The target was a phosphohistidine phosphatase from Cytophagales.

Target sequence: MVKKLFLLRHGHDVSGFNMRDYDRTLSSQGVSVISSLSERLSLEDFNVDLILCSPAIRTMQTCDIMTEGLKYPGKVEYINAIYEATTQQLFLLINQLDDSIDSVLLIGHNPGISYLCDYLQGTNHTEMAPGELIGITMEVERWSEVSKGIGLSL

Starting minibinder sequence: DRDRDRDRDRDWDRRRRERRERYEERGIDVEVRPVVEGYPEEKLERLRERLRELDGSDSAARARLRRALEDLLENAKNPRLRERVREALRELDR

Structure prediction before any mutation:
């Protein structure tokens, strides 16, 4: 049995000197990139059992564009701990996932999601661009068995 | 960007609660906080349950369990937990 984790960094956001980081929104470029991604994934019949999303505005906007484009029928969980999460916090979240879930899309932030990708794959070079999606497959029966270096690129 | 005054940092938890309440009014599923305290002990128990279920012939499952236990040991700071993880590793090694 395999578990699949898809990591998505939110789209390009506006640089706001007068706004809080949490409240930053996607730029028009960011919206365009995520829209194109969702269209491509829809044509490829992309599907996940669960979406986990940071509640920052830019990640919620990214999620809205993705779910609309994919016509995603499943559950979205907004988890505050994903906002500015360390690699360890994201890893523990993954370890605690319900085992009935086989595939997850996690929408989050750098550096945490890039470092999580490296941790799971046993690499040290990942730097996800805004709007980048990385898929990871792990040969485990339970999410608690996910460990350093278990992941392979899809 | 993280460049913020410290008063904004102290208000962080309050603003998160306020956003959560607003999301609930919209029917959006709200924050599930990971259980960080006590999870290392819980993870060990889940891995030990899996260890008890193993057939001796499933070498792939044993390897996955070993990696998970070794990863837990590498990250655990509590000496009692570390010793229990080592016991599980010894049991796995027969």
């Amino acid at each position: 049995m395999v578990k699949k984790l898809f990591l998505l960094r939110h789209g390009h956001d506006v640089s706001g000197f007068n706004m809080r980081d949490y409240d930053r929104t996607l730029s028009s470029q960011g919206v365009s990139v995520i829209s194109s991604l969702s269209e491509r994934l829809s044509l490829e019949d992309f599907n996940v059992d669960l979406i986990l999303c940071s509640p920052a505005i830019r990640t919620m906007q990214t999620c809205d564009i993705m779910t609309e484009g994919l016509k995603y029928p499943g559950k979205v969980e907004y988890i505050n701990a994903i906002y500015e999460a360390t690699t360890q916090q994201l890893f523990l979240l993954i370890n605690q996932l319900d085992d009935s879930i086989d595939s997850v899309l996690l929408i989050g932030h750098n550096p945490g999601i890039s470092y999580l990708c490296d941790y799971l794959q046993g690499t040290n070079h990942t730097e996800m661009a805004p709007g980048e999606l990385i898929g990871i497959t792990m040969e485990v029966e339970r999410w608690s068995e996910v460990s350093k270096g278990i992941g392979l690129s899809l | 960007d993280r460049d913020r005054d410290r008063d904004r940092d102290r208000d962080w938890d309050r603003r998160r609660r306020e956003r959560r309440e607003r999301y609930e009014e919209r029917g959006i599923d709200v924050e599930v906080r990971p259980v960080v305290e006590g999870y290392p002990e819980e993870k060990l128990e889940r891995l030990r349950e899996r260890l008890r279920e193993l057939d001796g012939s499933d070498s792939a499952a044993r390897a996955r369990l070993r990696r998970a236990l070794e990863d837990l040991l590498e990250n655990a700071k509590n000496p009692r937990l570390r010793e229990r993880v080592r016991e599980a590793l010894r049991e796995l090694d027969r």

All structures and binding outcomes below are computational estimates, and none has been measured.

## Trial 1: positions 31 and 64

Changing the binder's glutamate 31 to aspartate and arginine 64 to glutamate lowered computed binding, and no reliable pose emerged. In the parent, Glu31 made a backbone hydrogen bond with target Tyr78, while Arg64 formed salt bridges with target Glu141 and Glu145. Placing a negative charge beside those glutamates was a likely liability, although the shorter side chain at 31 may also have contributed.

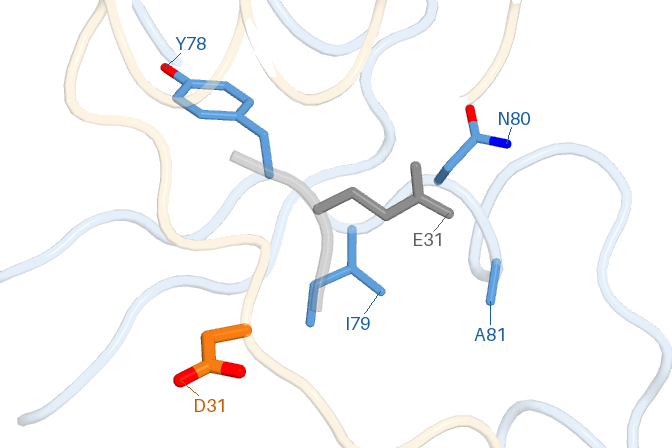
Glutamate 31 to aspartate is overlaid on the parent's pose near target Tyr78 and Ile79, with the old side chain gray, the new one orange and target residues blue. Here and below, any dashes link polar atoms that lie close in one sampled model; the text goes by what most predictions agree on, which may be fewer bonds.

## Trial 2: positions 34 and 36

With proline 34 changed to leucine and valine 36 to methionine, the variant underperformed the parent in silico. It could not be placed confidently on the target. Neither loop residue had made a steady contact, so lost contacts did not explain the result. Proline restricts the backbone, and replacing it may have loosened the loop.

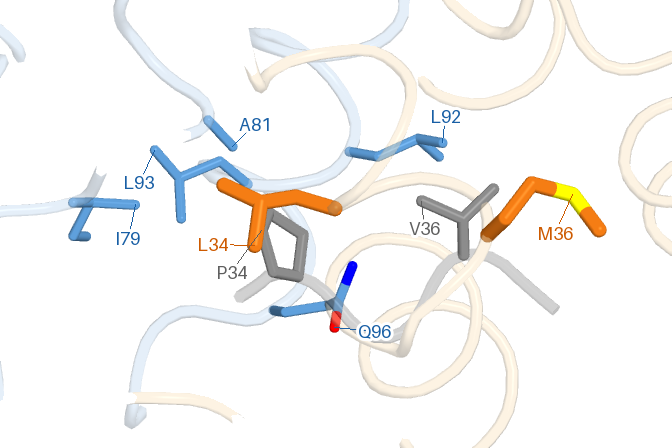
Proline 34 to leucine and valine 36 to methionine are overlaid on the parent's pose near target Ile79, Ala81 and Leu92.

## Trial 3: positions 16 and 82

Arginine 16 to aspartate, paired with arginine 82 to lysine, left computed binding about the same. Arg16 had rested against target Asn80, which the shorter aspartate only grazed, and position 82 made no lasting contact in either form. Elsewhere, binder Arg64 lost its salt bridge with target Glu145. Neither loss seemed to matter much in this pose, and the parent was retained.

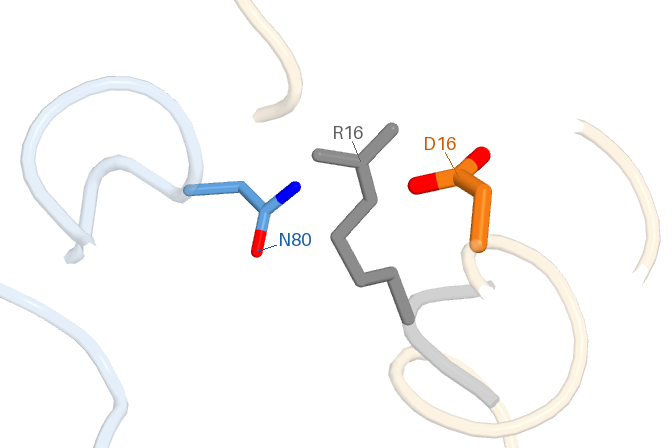
Arginine 16 to aspartate is shown beside target Asn80.

## Trial 4: positions 29 and 36

Computed binding went down when aspartate 29 became leucine and valine 36 became glutamate. Asp29, in the binder's first strand, had only brushed target Tyr78, and Val36 had no steady partner. With no dependable pose for the variant, the contacts offered little explanation. Both replacements of Val36 had now accompanied a decline, but neither had been tested alone.

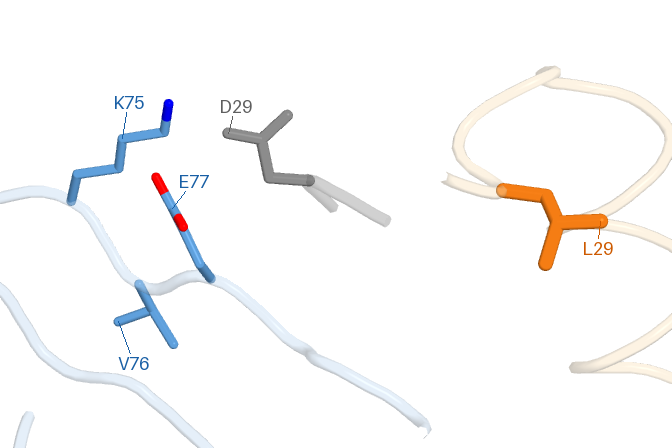
Aspartate 29 to leucine is overlaid on the parent's pose near target Lys75, Val76 and Glu77.

## Trial 5: positions 4 and 47

The edits arginine 4 to methionine and leucine 47 to asparagine reduced computed binding and left the pose uncertain. Arg4 had no steady contact with the target, whereas Leu47, in the third helix, lay against target Glu145. Asparagine is more polar than leucine and less favorable in a helix, so it may have weakened this packing or the helix itself.

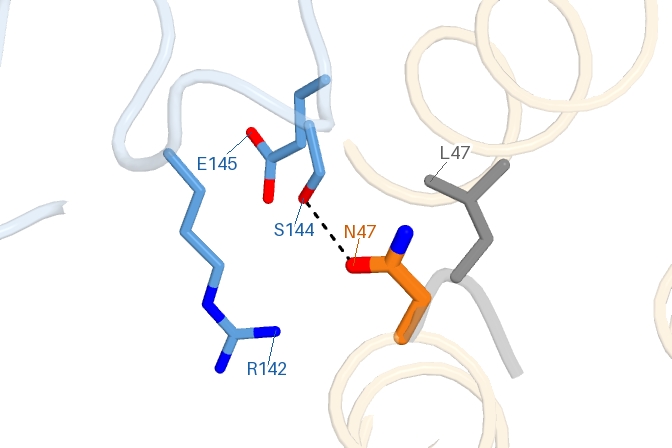
Leucine 47 to asparagine is shown with target Arg142, Ser144 and Glu145.

## Trial 6: positions 23 and 50

A variant carrying tyrosine 23 to serine and arginine 50 to isoleucine underperformed in silico, with no convincing pose. Tyr23 had hydrogen-bonded to the backbone of target Pro55 and packed against Pro55 and Met60. Arg50 had formed salt bridges with target Glu141 and Glu145. Serine offered little packing surface and isoleucine no charge, so either edit could have been responsible.

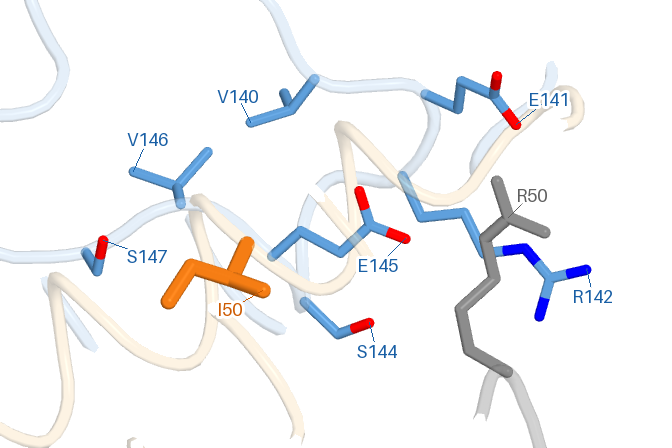
Arginine 50 to isoleucine is overlaid on the parent's pose near target Glu141, Arg142 and Glu145.

## Trial 7: positions 2 and 23

Changing arginine 2 to glutamate and tyrosine 23 to arginine sent computed binding down. The variant's placement was unreliable. Since Arg2 had made no steady contact, position 23 was the likelier cause. Arginine restored the bulk that serine lacked, but its charged tip was probably a poor match for the nonpolar target residues Pro55 and Met60.

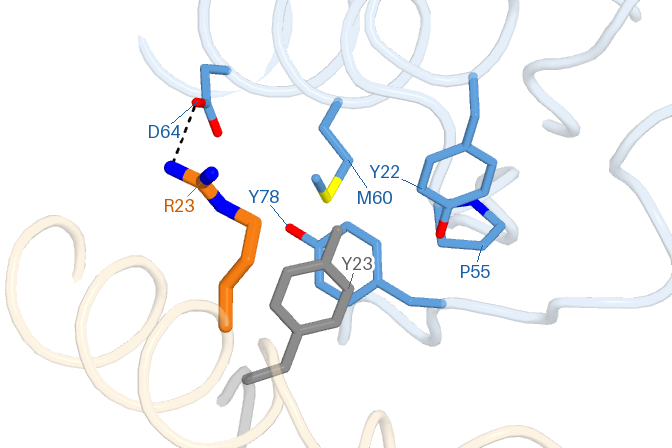
Tyrosine 23 to arginine is shown with target Pro55, Met60, Asp64 and Tyr78.

## Trial 8: positions 2 and 53

When arginine 2 and glutamate 53 were both changed to asparagine, the design underperformed the parent in silico and had no well-defined pose. Glu53 had formed a salt bridge with target Arg142, which neutral asparagine could not reproduce. That bridge may also have offset repulsion between Arg142 and binder Arg50. An indirect effect from position 2 remained possible.

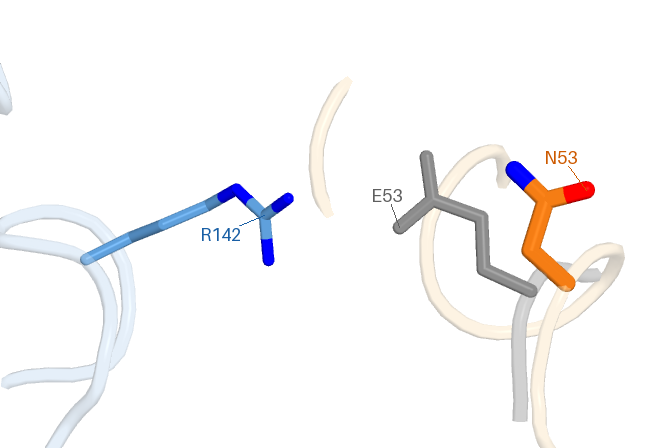
Glutamate 53 to asparagine is shown beside target Arg142.

## Trial 9: positions 14 and 67

Arginine 14 to glutamate and arginine 67 to leucine together raised computed binding. Position 14 had no steady contact before or after. Arg67 had grazed target Ser147 and Ile150, and Leu67 grazed only Ser147.

The pose shifted, however. Binder Arg8 now packed against target Tyr22, and binder Asp11 gained a salt bridge with target Arg20 and a hydrogen bond to Tyr22. Binder Tyr23 and Tyr39 lost their packing against target Met60 and Leu92, respectively. The benefit probably came through this rearrangement, and the variant became the parent.

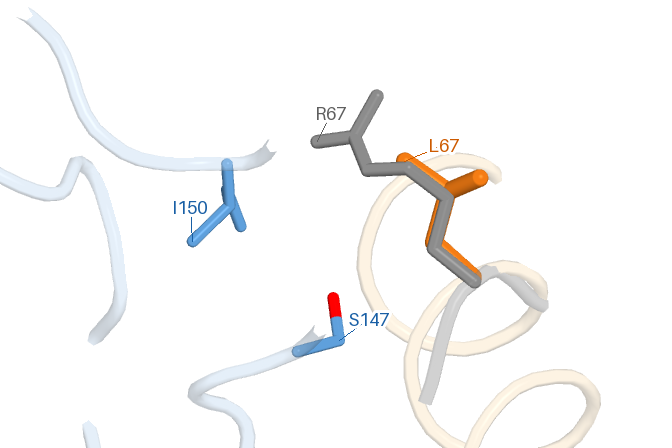
Arginine 67 to leucine is shown with target Ser147 and Ile150.

## Trial 10: positions 16 and 33

Computed binding fell with arginine 16 to aspartate and arginine 33 to lysine, and no trustworthy pose remained. In the new parent, Arg16 packed against target Met60 and Tyr78 and hydrogen-bonded to Asn80. Arg33 formed a salt bridge with target Glu77 and backbone hydrogen bonds with Tyr78 and Asn80. Aspartate 16 had been tolerated in trial 3, so either the shifted pose demanded more of that position or lysine was an imperfect substitute at 33.

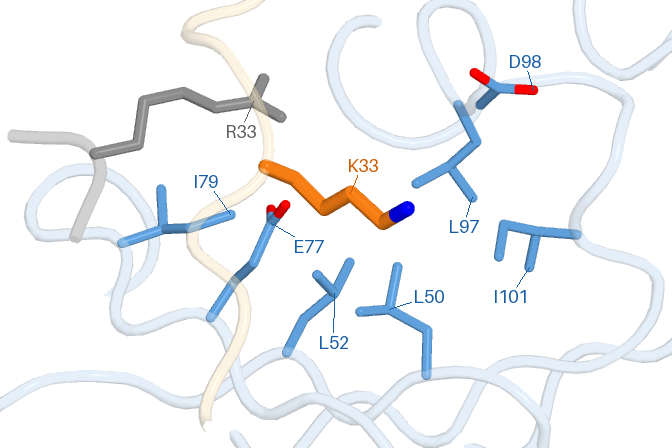
Arginine 33 to lysine is overlaid on the parent's pose near target Glu77 and Ile79.

## Trial 11: positions 15, 19 and 39

The combination of arginine 15 to proline, arginine 19 to isoleucine and tyrosine 39 to isoleucine outperformed the parent in silico. Arg15 had packed against target Ile57 and Met60 and paired with Asp23, but it also lay near the like-charged target Arg20. Pro15 merely brushed Ile57. Ile19 gave up a salt bridge with target Asp64, kept the packing against Met60 and Asp64, and added Gln61. Position 39 touched the target only lightly in either form.

Binder Trp12 also settled against target Met60 and Tyr78, while binder Asp13 came near the like-charged target Asp23 and the Arg8 and Asp11 contacts from trial 9 disappeared. Better nonpolar packing around Met60 plausibly outweighed these costs. All three edits were carried forward.

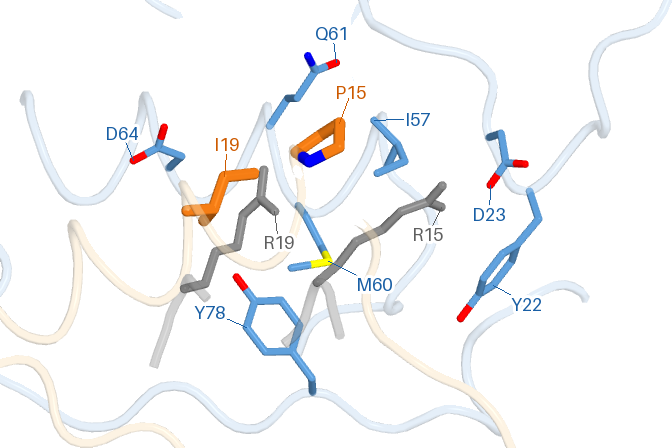
Arginine 15 to proline and arginine 19 to isoleucine are shown with target Ile57, Met60, Gln61 and Asp64.

## Trial 12: positions 31 and 47

Glutamate 31 to tryptophan, together with leucine 47 to serine, drove computed binding sharply down and left no credible pose. Glu31 had formed a salt bridge with target Lys75 and backbone hydrogen bonds with Val76 and Tyr78, despite lying near the like-charged Glu77. Tryptophan removed the charge and may have crowded the paired strands. Leu47 had packed against target Ser144, and its replacement by a polar residue again coincided with a loss.

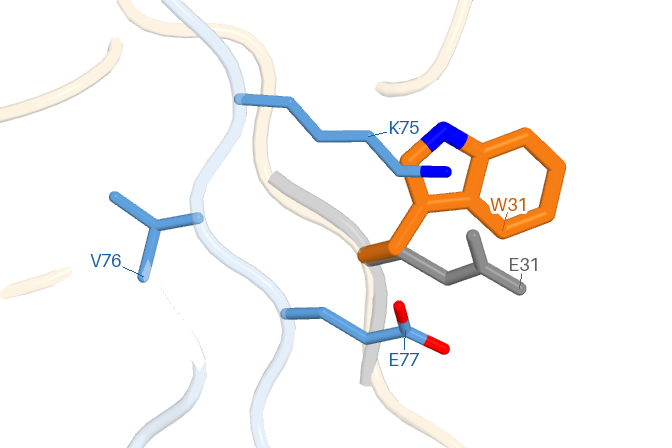
Glutamate 31 to tryptophan is shown with target Lys75, Val76 and Glu77.

## Trial 13: positions 13 and 23

Computed binding went up after aspartate 13 was changed to serine and tyrosine 23 to leucine. Ser13 lightly touched target Ile57 and removed the like-charge pairing with target Asp23. Binder Tyr23 had packed against and hydrogen-bonded to target Asp64 and Tyr78. Leu23 lost those bonds but packed against Asp64 and Val76, and binder Ile28 gained contact with target Tyr72.

Unlike the serine and arginine tried at 23 in the starting design, leucine supplied a wholly nonpolar side chain. This packing, the relief of repulsion or both could explain the gain. The variant became the parent.

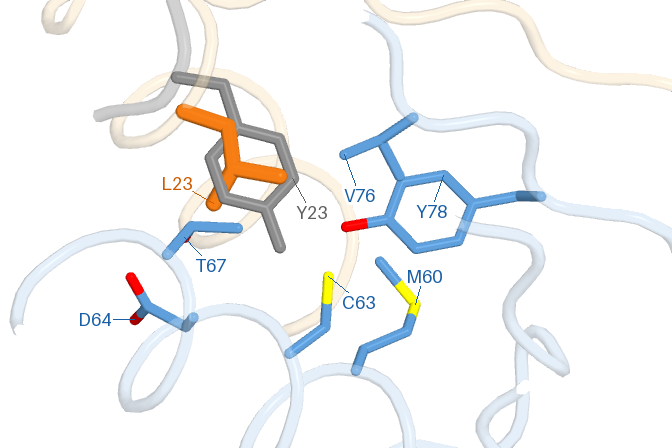
Tyrosine 23 to leucine is shown with target Asp64, Val76 and Tyr78.

## Trial 14: positions 40 and 46

With proline 40 and arginine 46 both changed to lysine, the design greatly underperformed in silico. Lys40 packed against target Leu92, which proline had only grazed. Arg46, however, had hydrogen-bonded to the backbone of target Asn95, Gln96 and Leu97, packed against Gln96 and Ser144, and formed a salt bridge with Asp99. Lys46 kept only the bond to Leu97, and binder Arg50 lost its bridge with target Glu141. Lysine preserved the charge but probably could not replace arginine's broad array of hydrogen-bond donors.

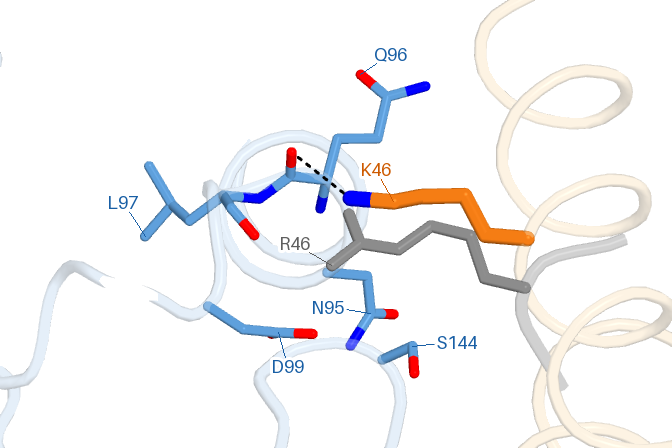
Arginine 46 to lysine is shown with target Asn95, Gln96, Leu97 and Asp99.

## Trial 15: positions 16 and 35

Changing arginine 16 to glutamine and valine 35 to leucine increased computed binding. Gln16 kept the hydrogen bond to the backbone of target Pro55 and the packing against Ile57 and Met60. It gave up arginine's contacts with target Tyr22 and Asp23, but also avoided the like charge of target Arg20. A neutral side chain with more reach than aspartate seemed to suit the site, although Leu35, which like valine made no steady contact, may have helped indirectly. Both edits were kept.

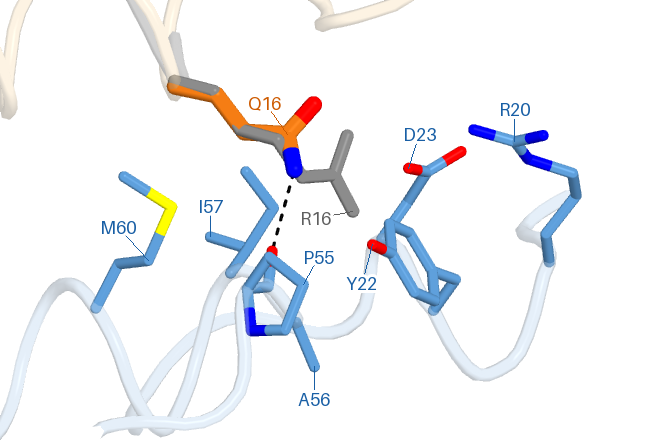
Arginine 16 to glutamine is shown with target Arg20, Pro55, Ile57 and Met60.

## Trial 16: positions 20 and 43

Arginine 20 to tyrosine and lysine 43 to isoleucine produced a large drop in computed binding. Binder Arg20 had no steady partner, and Tyr20 only skimmed target Met60 and Tyr78. Ile43 packed against target Leu92, Asn95 and Gln96 but lost lysine's hydrogen bond to Asn95. Binder Ile39 also gained packing, and binder Arg26 a salt bridge with target Glu68. These additions did not compensate, perhaps because the Asn95 amide needed a polar partner.

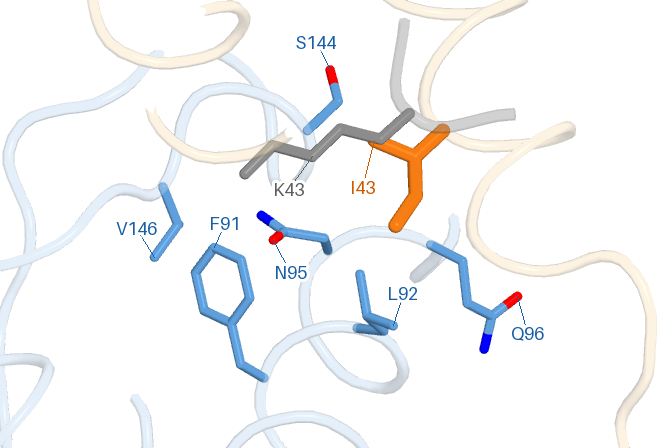
Lysine 43 to isoleucine is shown with target Leu92, Asn95 and Gln96.

## Trial 17: positions 26 and 33

Computed binding fell steeply when arginine 26 became asparagine and arginine 33 became tryptophan, leaving the pose unresolved. Arg26 had formed a salt bridge with target Asp64, hydrogen-bonded to its backbone and to Thr67, and packed against Glu68. Arg33 had paired with target Glu77 while bonding through its backbone to Tyr78 and Asn80. Each edit removed a positive charge from an acidic site, so both plausibly contributed.

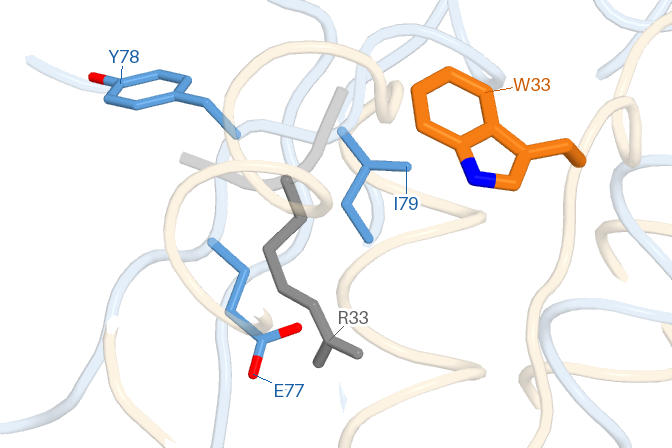
Arginine 33 to tryptophan is overlaid on the parent's pose near target Glu77, Tyr78 and Ile79.

## What the predictions favored

The best design came from trial 15 and combined the edits of trials 9, 11, 13 and 15. It far outperformed the starting design in silico, with a confidently predicted interface.

Final sequence: DRDRDRDRDRDWSEPQREIRERLEERGIDVEVRPLVEGIPEEKLERLRERLRELDGSDSAARARLRLALEDLLENAKNPRLRERVREALRELDR

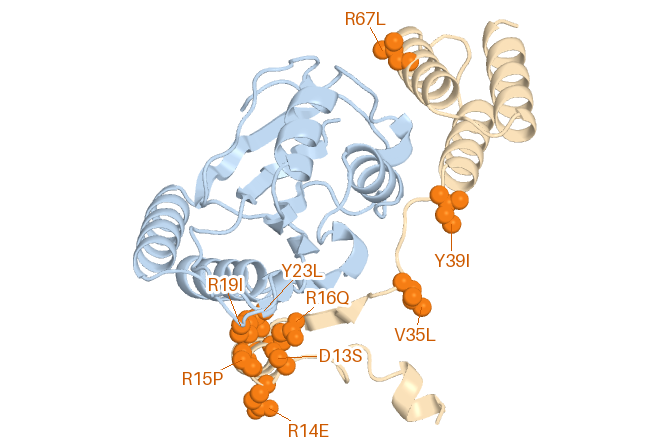
The final complex is shown with the target pale blue, the binder pale orange and side chains that differ from the start as orange spheres.

Because edits were always made in groups, preferences at single positions remained inferences. Across the target surface formed by Pro55, Ile57, Met60, Val76 and Tyr78, the predictions favored uncharged packing from binder Trp12, Gln16, Ile19 and Leu23. They also favored backbone pairing of binder residues 29, 31 and 33 with target residues 74 to 80, supported by salt bridges from Glu31 to target Lys75 and from Arg33 to target Glu77.

The target's polar sites were best served by complementary partners: binder Arg26 for Asp64, Lys43 for Asn95, Arg46 for the backbone of Gln96 and Leu97, Arg50 and Arg64 for Glu141 and Glu145, and Glu53 for Arg142. Nonpolar Leu47 was preferred beside target Ser144. Binder Asp71 and Asn75 also hydrogen-bonded to target Tyr119, but were never varied.

The predictions argued against like charges near target Arg20 and Asp23, polar replacements for binder Leu47, and removing the charged partners listed above. Even lysine in place of arginine at 33 or 46 accompanied lower computed binding, as did trading the hydrogen bond at 43 for extra packing.